The target is [ribosomal protein bS18]-alanine N-acetyltransferase from Oscillospiraceae.

Target sequence: MNKKITVIPMERRHIKEVAQLEALCFSKPWSEQGLLSELVNGTAHFFVAQNEGETIGYIGMHIVCDEAYIANLAVHPGHRKKGVGRTLLHMAQGFALGMGAKFLSLEVRQSNQPAISLYRSEGFKTAGRRKGFYTQPKEDALILTLLFD

Starting binder sequence: QKKRRRKYRALRKFFRKIRIKLFILKLKLKIAKKKAKNGKNSSEKLEQTEREFREFYKQFLKQFFKLMEKLGFLDFFVFSDKQ

Structure prediction before any mutation:
Amino acid sequence: MNKKITVIPMERRHIKEVAQLEALCFSKPWSEQGLLSELVNGTAHFFVAQNEGETIGYIGMHIVCDEAYIANLAVHPGHRKKGVGRTLLHMAQGFALGMGAKFLSLEVRQSNQPAISLYRSEGFKTAGRRKGFYTQPKEDALILTLLFD
Amino acid sequence: QKKRRRKYRALRKFFRKIRIKLFILKLKLKIAKKKAKNGKNSSEKLEQTEREFREFYKQFLKQFFKLMEKLGFLDFFVFSDKQ
Repeated sequence: MNKKITVIPMERRHIKEVAQLEALCFSKPWSEQGLLSELVNGTAHFFVAQNEGETIGYIGMHIVCDEAYIANLAVHPGHRKKGVGRTLLHMAQGFALGMGAKFLSLEVRQSNQPAISLYRSEGFKTAGRRKGFYTQPKEDALILTLLFD
Repeated sequence: QKKRRRKYRALRKFFRKIRIKLFILKLKLKIAKKKAKNGKNSSEKLEQTEREFREFYKQFLKQFFKLMEKLGFLDFFVFSDKQ
């Protein structure tokens, strides 16, 4: 039986599962309150990926005028390398493009090779670097940007 | 690259009308909320406007997901409509 990934808008009912996912994926996870605050943000567009009702990933982005920025992309460790991250990223690309963005940009730890490889395979290119951008541990960020033609 | 540009063109075309409707519905909801706060609208009218926005957004996303699948952005997975 093939498993199916459902991508839907993030709603209040998903907040606990997304916060748990954040804690699994990041050294400085977003709190439930922080995630709830994003749901009421008029520029925020958050989506969850679910497998048989279980939240296994999410993506959040902000679209302001003709600019789009990925805030977070997380995939449950037990569901990686199965196309979940690429699916979420494609959804963000299509949504941002459709909403009129000229580009989609993000920051990523320079040590995060799996994420960087995913982004580059999707046409993102290095646009800059922010020294010391991350903490715990301190680390530079790469700025990766996908230009929409 | 030409194939990618054709996909982008299709997405932009789909969203052109959607963006206008989204803007109109968001404005309508903002006005309805302001009138309800000032006592000029029943809560029933605000609730109807909120319902209209939710229904449109749900149908828009359903069509968007279908288009993304058709364009080959979702090669590994099949999106299904929940409820």

All structures and binding effects described here come from prediction rather than experiment.

## Mutant 1

Problem: Binder L61 rests on target P9, K26 grazes target G42, and K58 and S80 make no lasting contact. What follows from K26->Q, K58->R, L61->I and S80->E?

Solution: The predicted effect is positive, and this mutant becomes the running best. I61 keeps the P9 contact, E80 reaches target T6, and Q26 and R58 have no stable partner. These small changes do not clearly explain the gain.

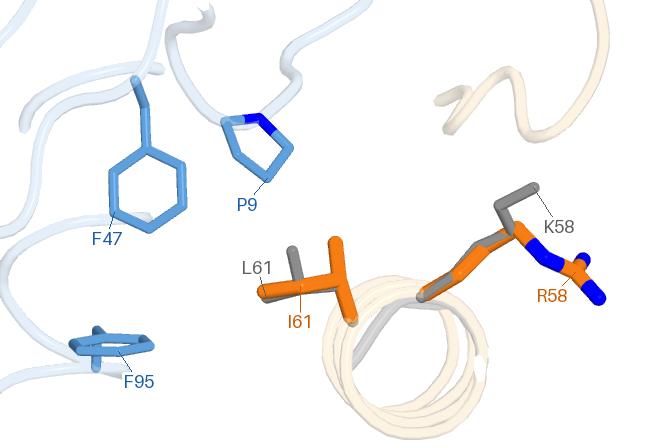
L61->I and K58->R near target P9, F47 and F95, with old side chains gray, new ones orange and target residues blue. Dashes in these pictures mark polar contacts in a single prediction; the description keeps to bonds found in a majority of the models.

## Mutant 2

Problem: Binder F15 lies against target F95, G98 and M99, M68 against target H90 and G94, and L74 brushes target T87. How do F15->I, M68->N and L74->N fare?

Solution: Predicted binding is greatly reduced, and no reliable complex emerges. Glycines leave flat patches on a helix that large nonpolar side chains can cover, so shrinking both F15 and M68 may uncover them.

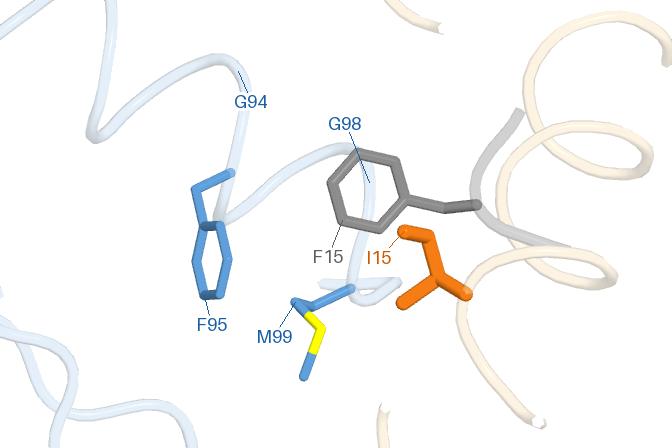
F15->I beside target G94, F95, G98 and M99.

## Mutant 3

Problem: Binder I61 touches target P9, and F76 touches target I5. What happens with I61->V and F76->N, plus F15->L at the target's F95 patch?

Solution: The combination is expected to reduce affinity sharply, and the binder's placement is uncertain. Leucine and valine remain hydrophobic but are smaller, while asparagine is polar, so all three contacts could suffer.

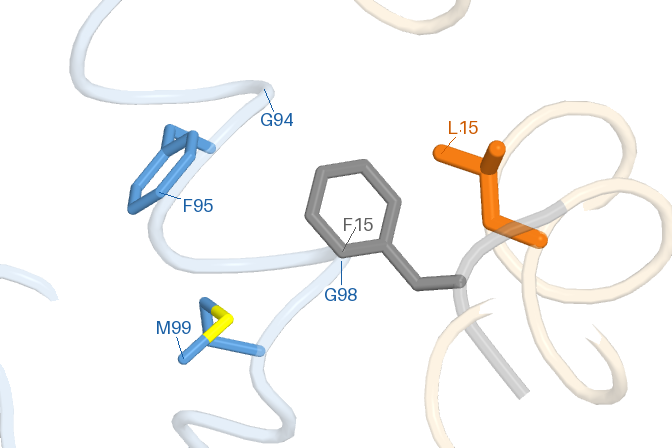
F15->L beside target G94, F95, G98 and M99.

## Mutant 4

Problem: Binder R12 contacts target L97 and forms a salt bridge with D149, while F64 covers target M91, G94 and F95. Binder L74 and F79 skim target T87 and V7. What do R12->K, F64->V, L74->E and F79->L do?

Solution: They are computed to be highly unfavorable. The binder shifts, K12 keeps L97 but loses the bridge, and V64 reaches only M91. E74 and L79 lack contacts, and binder F73 loses its backbone hydrogen bond to target H90. New polar contacts from binder Y57 and R58 apparently cannot compensate; valine is probably too short to replace the ring.

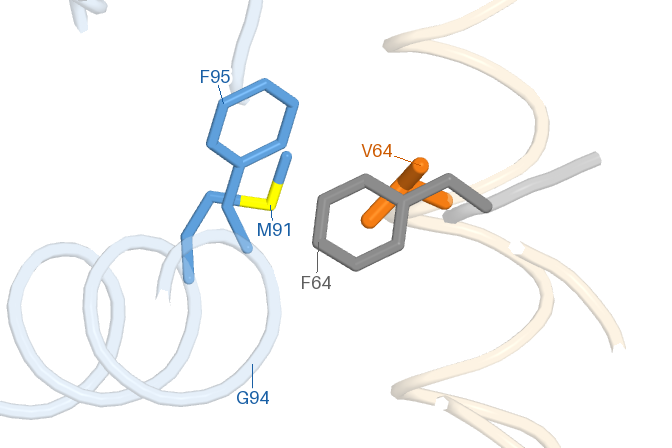
F64->V beside target M91, G94 and F95.

## Mutant 5

Problem: Binder F15, Y57, L74 and F76 meet the target around F95, P9, T87 and I5, respectively. How does binding respond to F15->E, Y57->H, L74->A and F76->D?

Solution: The predicted effect is strongly negative, with no dependable binding geometry. Two acids replace rings on nonpolar surfaces, where shedding water from a charge is likely to be costly.

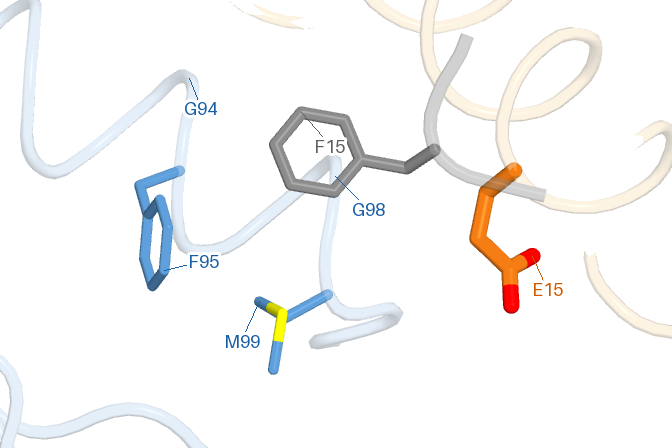
F15->E beside target G94, F95, G98 and M99.

## Mutant 6

Problem: Binder F15 and F60 contacted target F95 in the starting design. In the running best, F79 grazes target V7 and E80 touches T6. What comes of F15->Y, F60->H, F79->W and E80->Y?

Solution: Predicted binding falls steeply, and the model finds no convincing complex. Aromatic character alone seems insufficient. The hydroxyl of Y15 might be crowded, or H60 too polar, but the four substitutions cannot be separated.

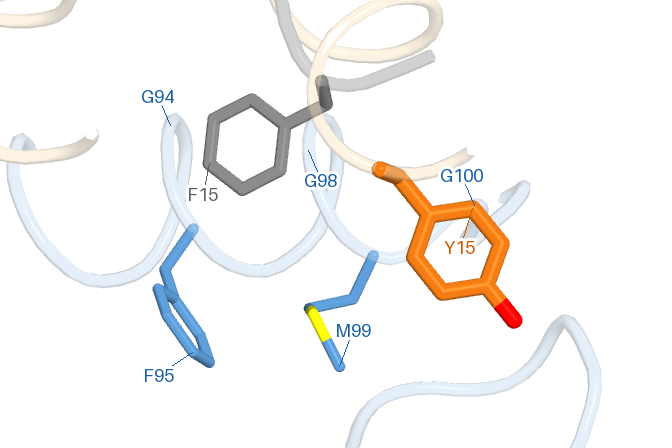
F15->Y beside target F95, G98, M99 and G100.

## Mutant 7

Problem: Binder R12 engages target L97 and D149, while Y57, F60 and F76 touch target P9, F95 and I5, respectively. What is the effect of R12->S, Y57->W, F60->L and F76->L?

Solution: This mutant is computed to be very unfavorable and has no trustworthy placement. Serine cannot form the salt bridge, and two smaller leucines may leave gaps.

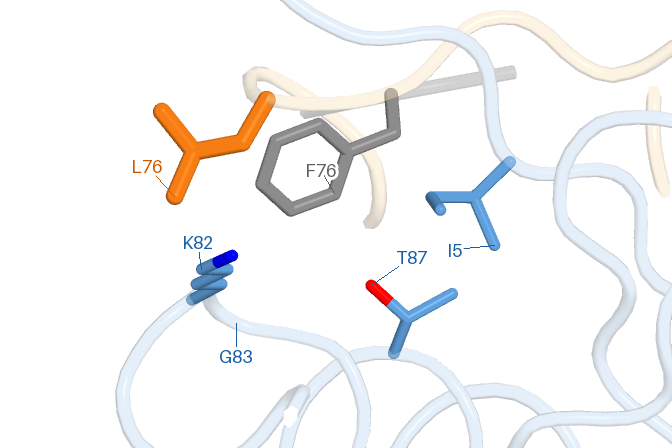
F76->L near target I5, K82, G83 and T87.

## Mutant 8

Problem: Binder F64 and M68 share target G94, flanked by M91, F95 and H90, while F79 and E80 lie near target V7 and T6. How do F64->M, M68->Y, F79->D and E80->I perform?

Solution: They are expected to reduce affinity greatly, leaving the binding mode unresolved. Exchanging the positions of a ring and a flexible chain may spoil the fit over G94, though the loop substitutions could also contribute.

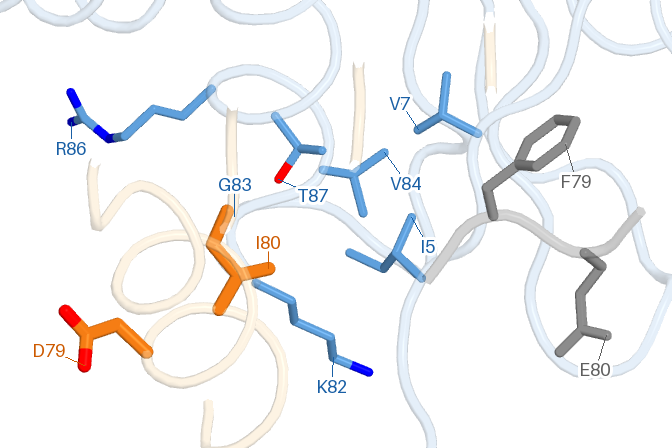
E80->I and F79->D near target I5, V7 and R86, with the mutant overlaid on the earlier pose.

## Mutant 9

Problem: Binder Y57 touches target P9, and F77 touches target I5 and T6. Binder F73 leans on target H90 and hydrogen-bonds to it through its own backbone. What follows from Y57->F, F73->L and F77->I?

Solution: The predicted effect is negative and large. F57 retains P9, L73 keeps only the hydrogen bond, and I77 moves to target G83. Losing the two loop rings plausibly weakens the packing.

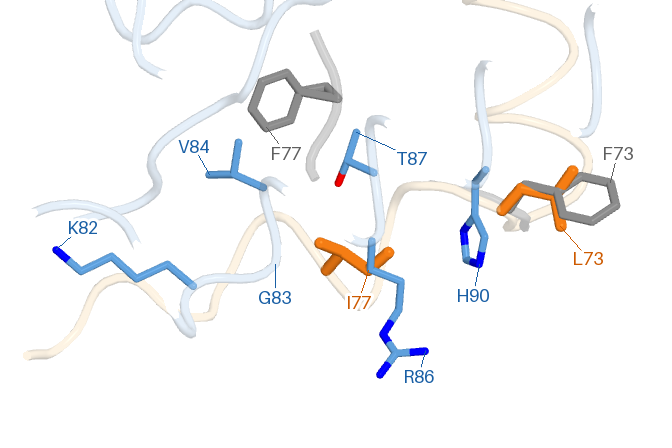
F77->I and F73->L near target G83, T87 and H90, with the old binder overlaid on the new pose.

## Mutant 10

Problem: Binder R19 lies on target M99 and hydrogen-bonds to its backbone. Binder F15, F73 and L74 sit by target F95, H90 and T87. What happens with F15->L, R19->Y, F73->Y and L74->N?

Solution: Predicted binding is much reduced. Y19 contacts target G98 and M99 and bonds to both backbones, but L15, Y73 and N74 have no stable contacts. The binder slides toward target V40 and G42, losing contacts with L97, F148 and M91. A ring at 19 apparently cannot make up for these losses.

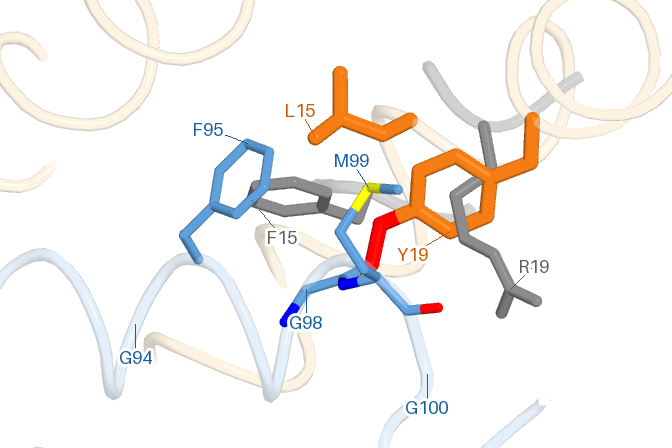
R19->Y and F15->L beside target F95, G98 and M99.

## Mutant 11

Problem: Binder Y8 touches target L97 and F148, F15 covers the target's F95 patch, and F76 and F77 share target I5. How do Y8->N, F15->K, F76->Q and F77->T fare?

Solution: The set is computed to be strongly unfavorable. K15 reaches target G98, M99 and G100 but misses F95. N8 and Q76 make only glancing contacts, T77 meets target V7, and binder R19 leaves target M99. Removing four rings probably sacrifices too much nonpolar surface.

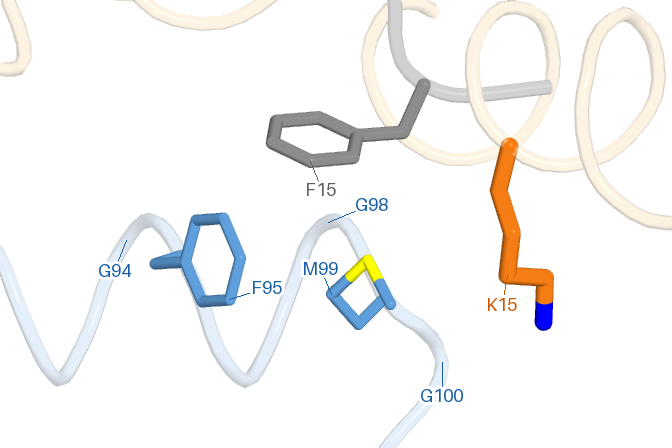
F15->K beside target F95, G98, M99 and G100.

## Mutant 12

Problem: Binder Y8 rests on target L97 and F148, whereas K33 and K82 have no lasting partner. What do Y8->H, K33->R and K82->A do?

Solution: Predicted binding is improved, making this the running best. H8 keeps L97, R33 reaches target V40, and A82 meets target L73. The pose shifts: binder F73 stops packing against target H90, but binder L22, R54 and Y57 gain contacts with target M99, E11 and H45, respectively. The broader footprint may explain the gain.

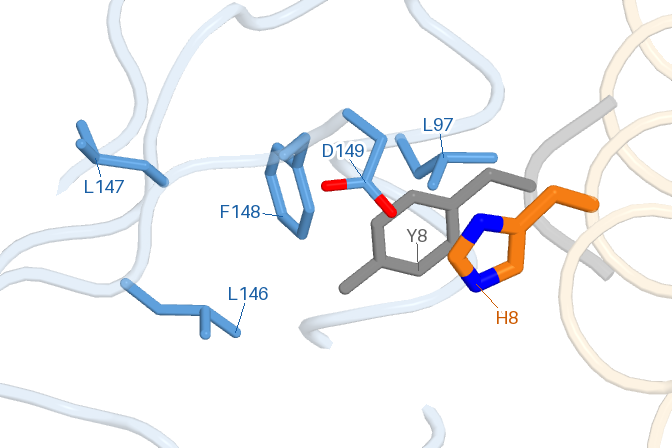
Y8->H near target L97, F148 and D149.

## Mutant 13

Problem: Binder R33 touches target V40, and F65 spans target T6, V7 and M91. Binder F77 now meets target G83 and R86, and E80 meets target P114. What comes of R33->Y, F65->I, F77->L and E80->R?

Solution: The mutant is expected to reduce affinity. The binder shifts, Y33 only brushes V40, I65 keeps just M91, and L77 and R80 lose their contacts. Isoleucine probably lacks the reach to link the target's strand and helix.

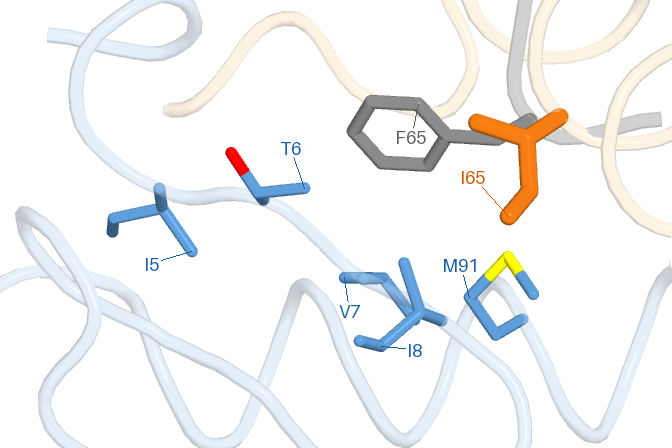
F65->I near target T6, V7 and M91.

## Mutant 14

Problem: Binder L22 touches target M99, R54 touches target E11, and I61 now nestles among target I8, P9, F47 and F95. What is the effect of L22->Q, R54->K and I61->E?

Solution: Predicted binding is severely reduced, with no credible complex. Burying glutamate in a hydrophobic pocket is the likeliest cause, although Q22 also adds polarity beside M99.

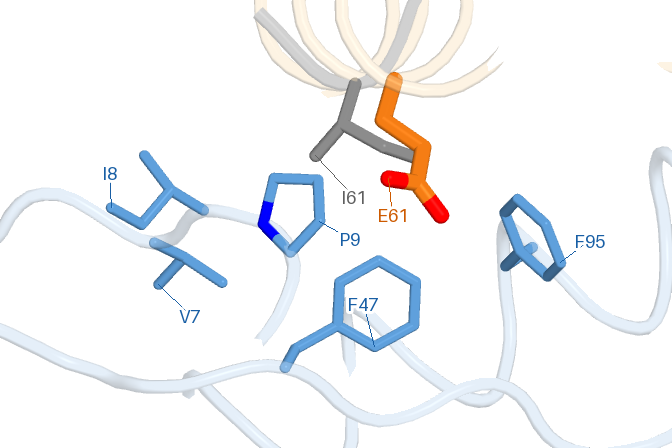
I61->E among target I8, P9, F47 and F95.

## Mutant 15

Problem: Binder R19 bonds to the backbone of target M99, F64 covers target M91, G94 and F95, and D81 forms a salt bridge with target R80. How do R19->F, F64->Y and D81->H perform?

Solution: Predicted binding is essentially unchanged, so the running best stays. Y64 preserves the ring's contacts and adds hydrogen bonds to the M91 and F95 backbones. F19 only skims M99, and H81 loses R80. Gains and losses may cancel.

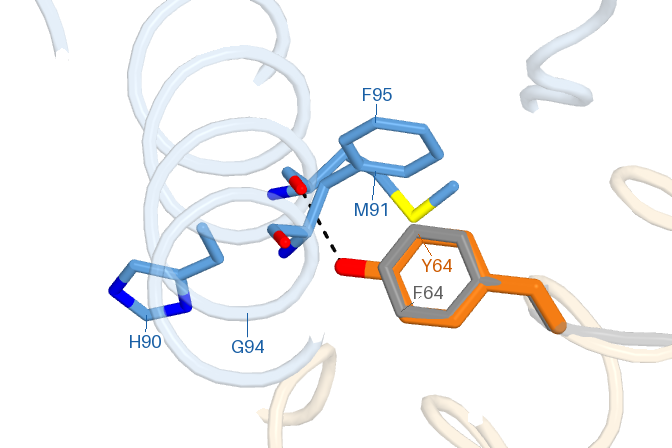
F64->Y beside target H90, M91, G94 and F95.

## Mutant 16

Problem: Binder I18 has no stable contact, R19 packs against and bonds to target M99, and F79 now touches target V75, G85 and L118. What follows from I18->F, R19->K and F79->V?

Solution: The predicted effect is positive, and all three substitutions are kept. F18 reaches target F95 and M99, K19 touches M99 without the hydrogen bond, and V79 meets target R86. Binder D81 loses its salt bridge. The added ring beside F15 plausibly outweighs the losses, though it is not tested alone.

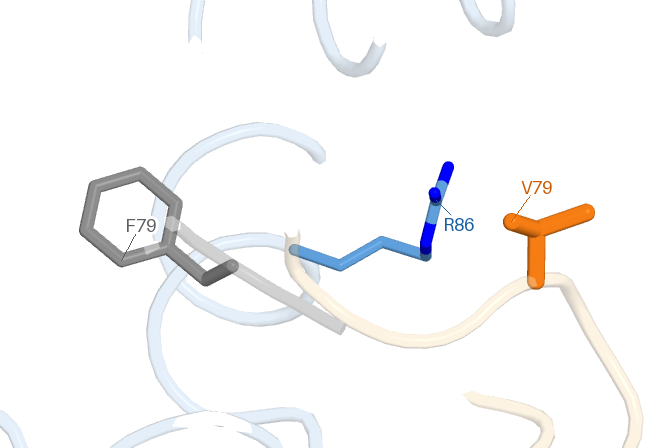
F79->V near target R86, with the old binder overlaid on the new pose.

## What the target wants

Mutant 16 is the best design overall. It also carries the substitutions from mutants 1 and 12, and its predicted binding is far better than that of the starting binder.

Final binder sequence: QKKRRRKHRALRKFFRKFKIKLFILQLKLKIARKKAKNGKNSSEKLEQTEREFREFYRQFIKQFFKLMEKLGFLDFFVVEDAQ

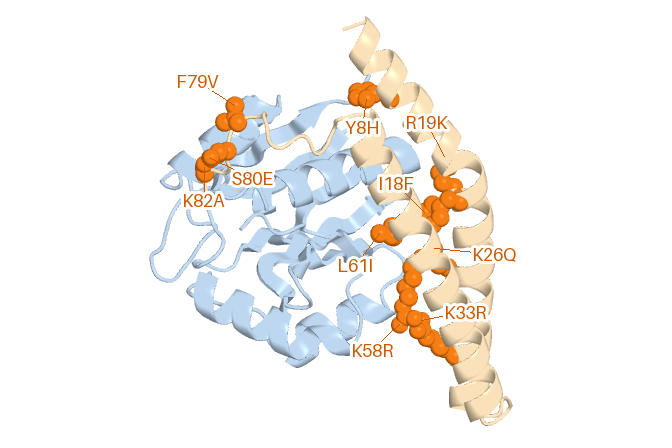
The final complex, with the target pale blue, the binder pale orange and side chains that differ from the start as orange spheres.

The predictions favor broad nonpolar coverage of the target helix from H90 to M99. Binder F15 and F18 cover target F95 and M99, F64 and M68 cover target M91 and G94, and F65 links target M91 to T6 and V7. Position 61 suits a hydrophobic side chain such as isoleucine, facing target P9, F47 and F95. Position 64 appears to need a ring, with tyrosine tolerated. Binder H8, L11 and R12 surround target L97.

Polar groups suit the rim, where binder R12, Q26, Y57 and R58 pair with target D149, G42, H45 and E11, respectively, and the backbone of binder F73 bonds to target H90. Positions 8, 19 and 79 accept smaller residues.

The predictions argue against charges on the hydrophobic patches, smaller side chains at binder positions 64 and 65, and stripping rings from the loop at 73, 76 and 77. Every mutant that replaces F15 does far worse, so phenylalanine is the favored choice there. Because substitutions always come in groups, each of these preferences remains an inference.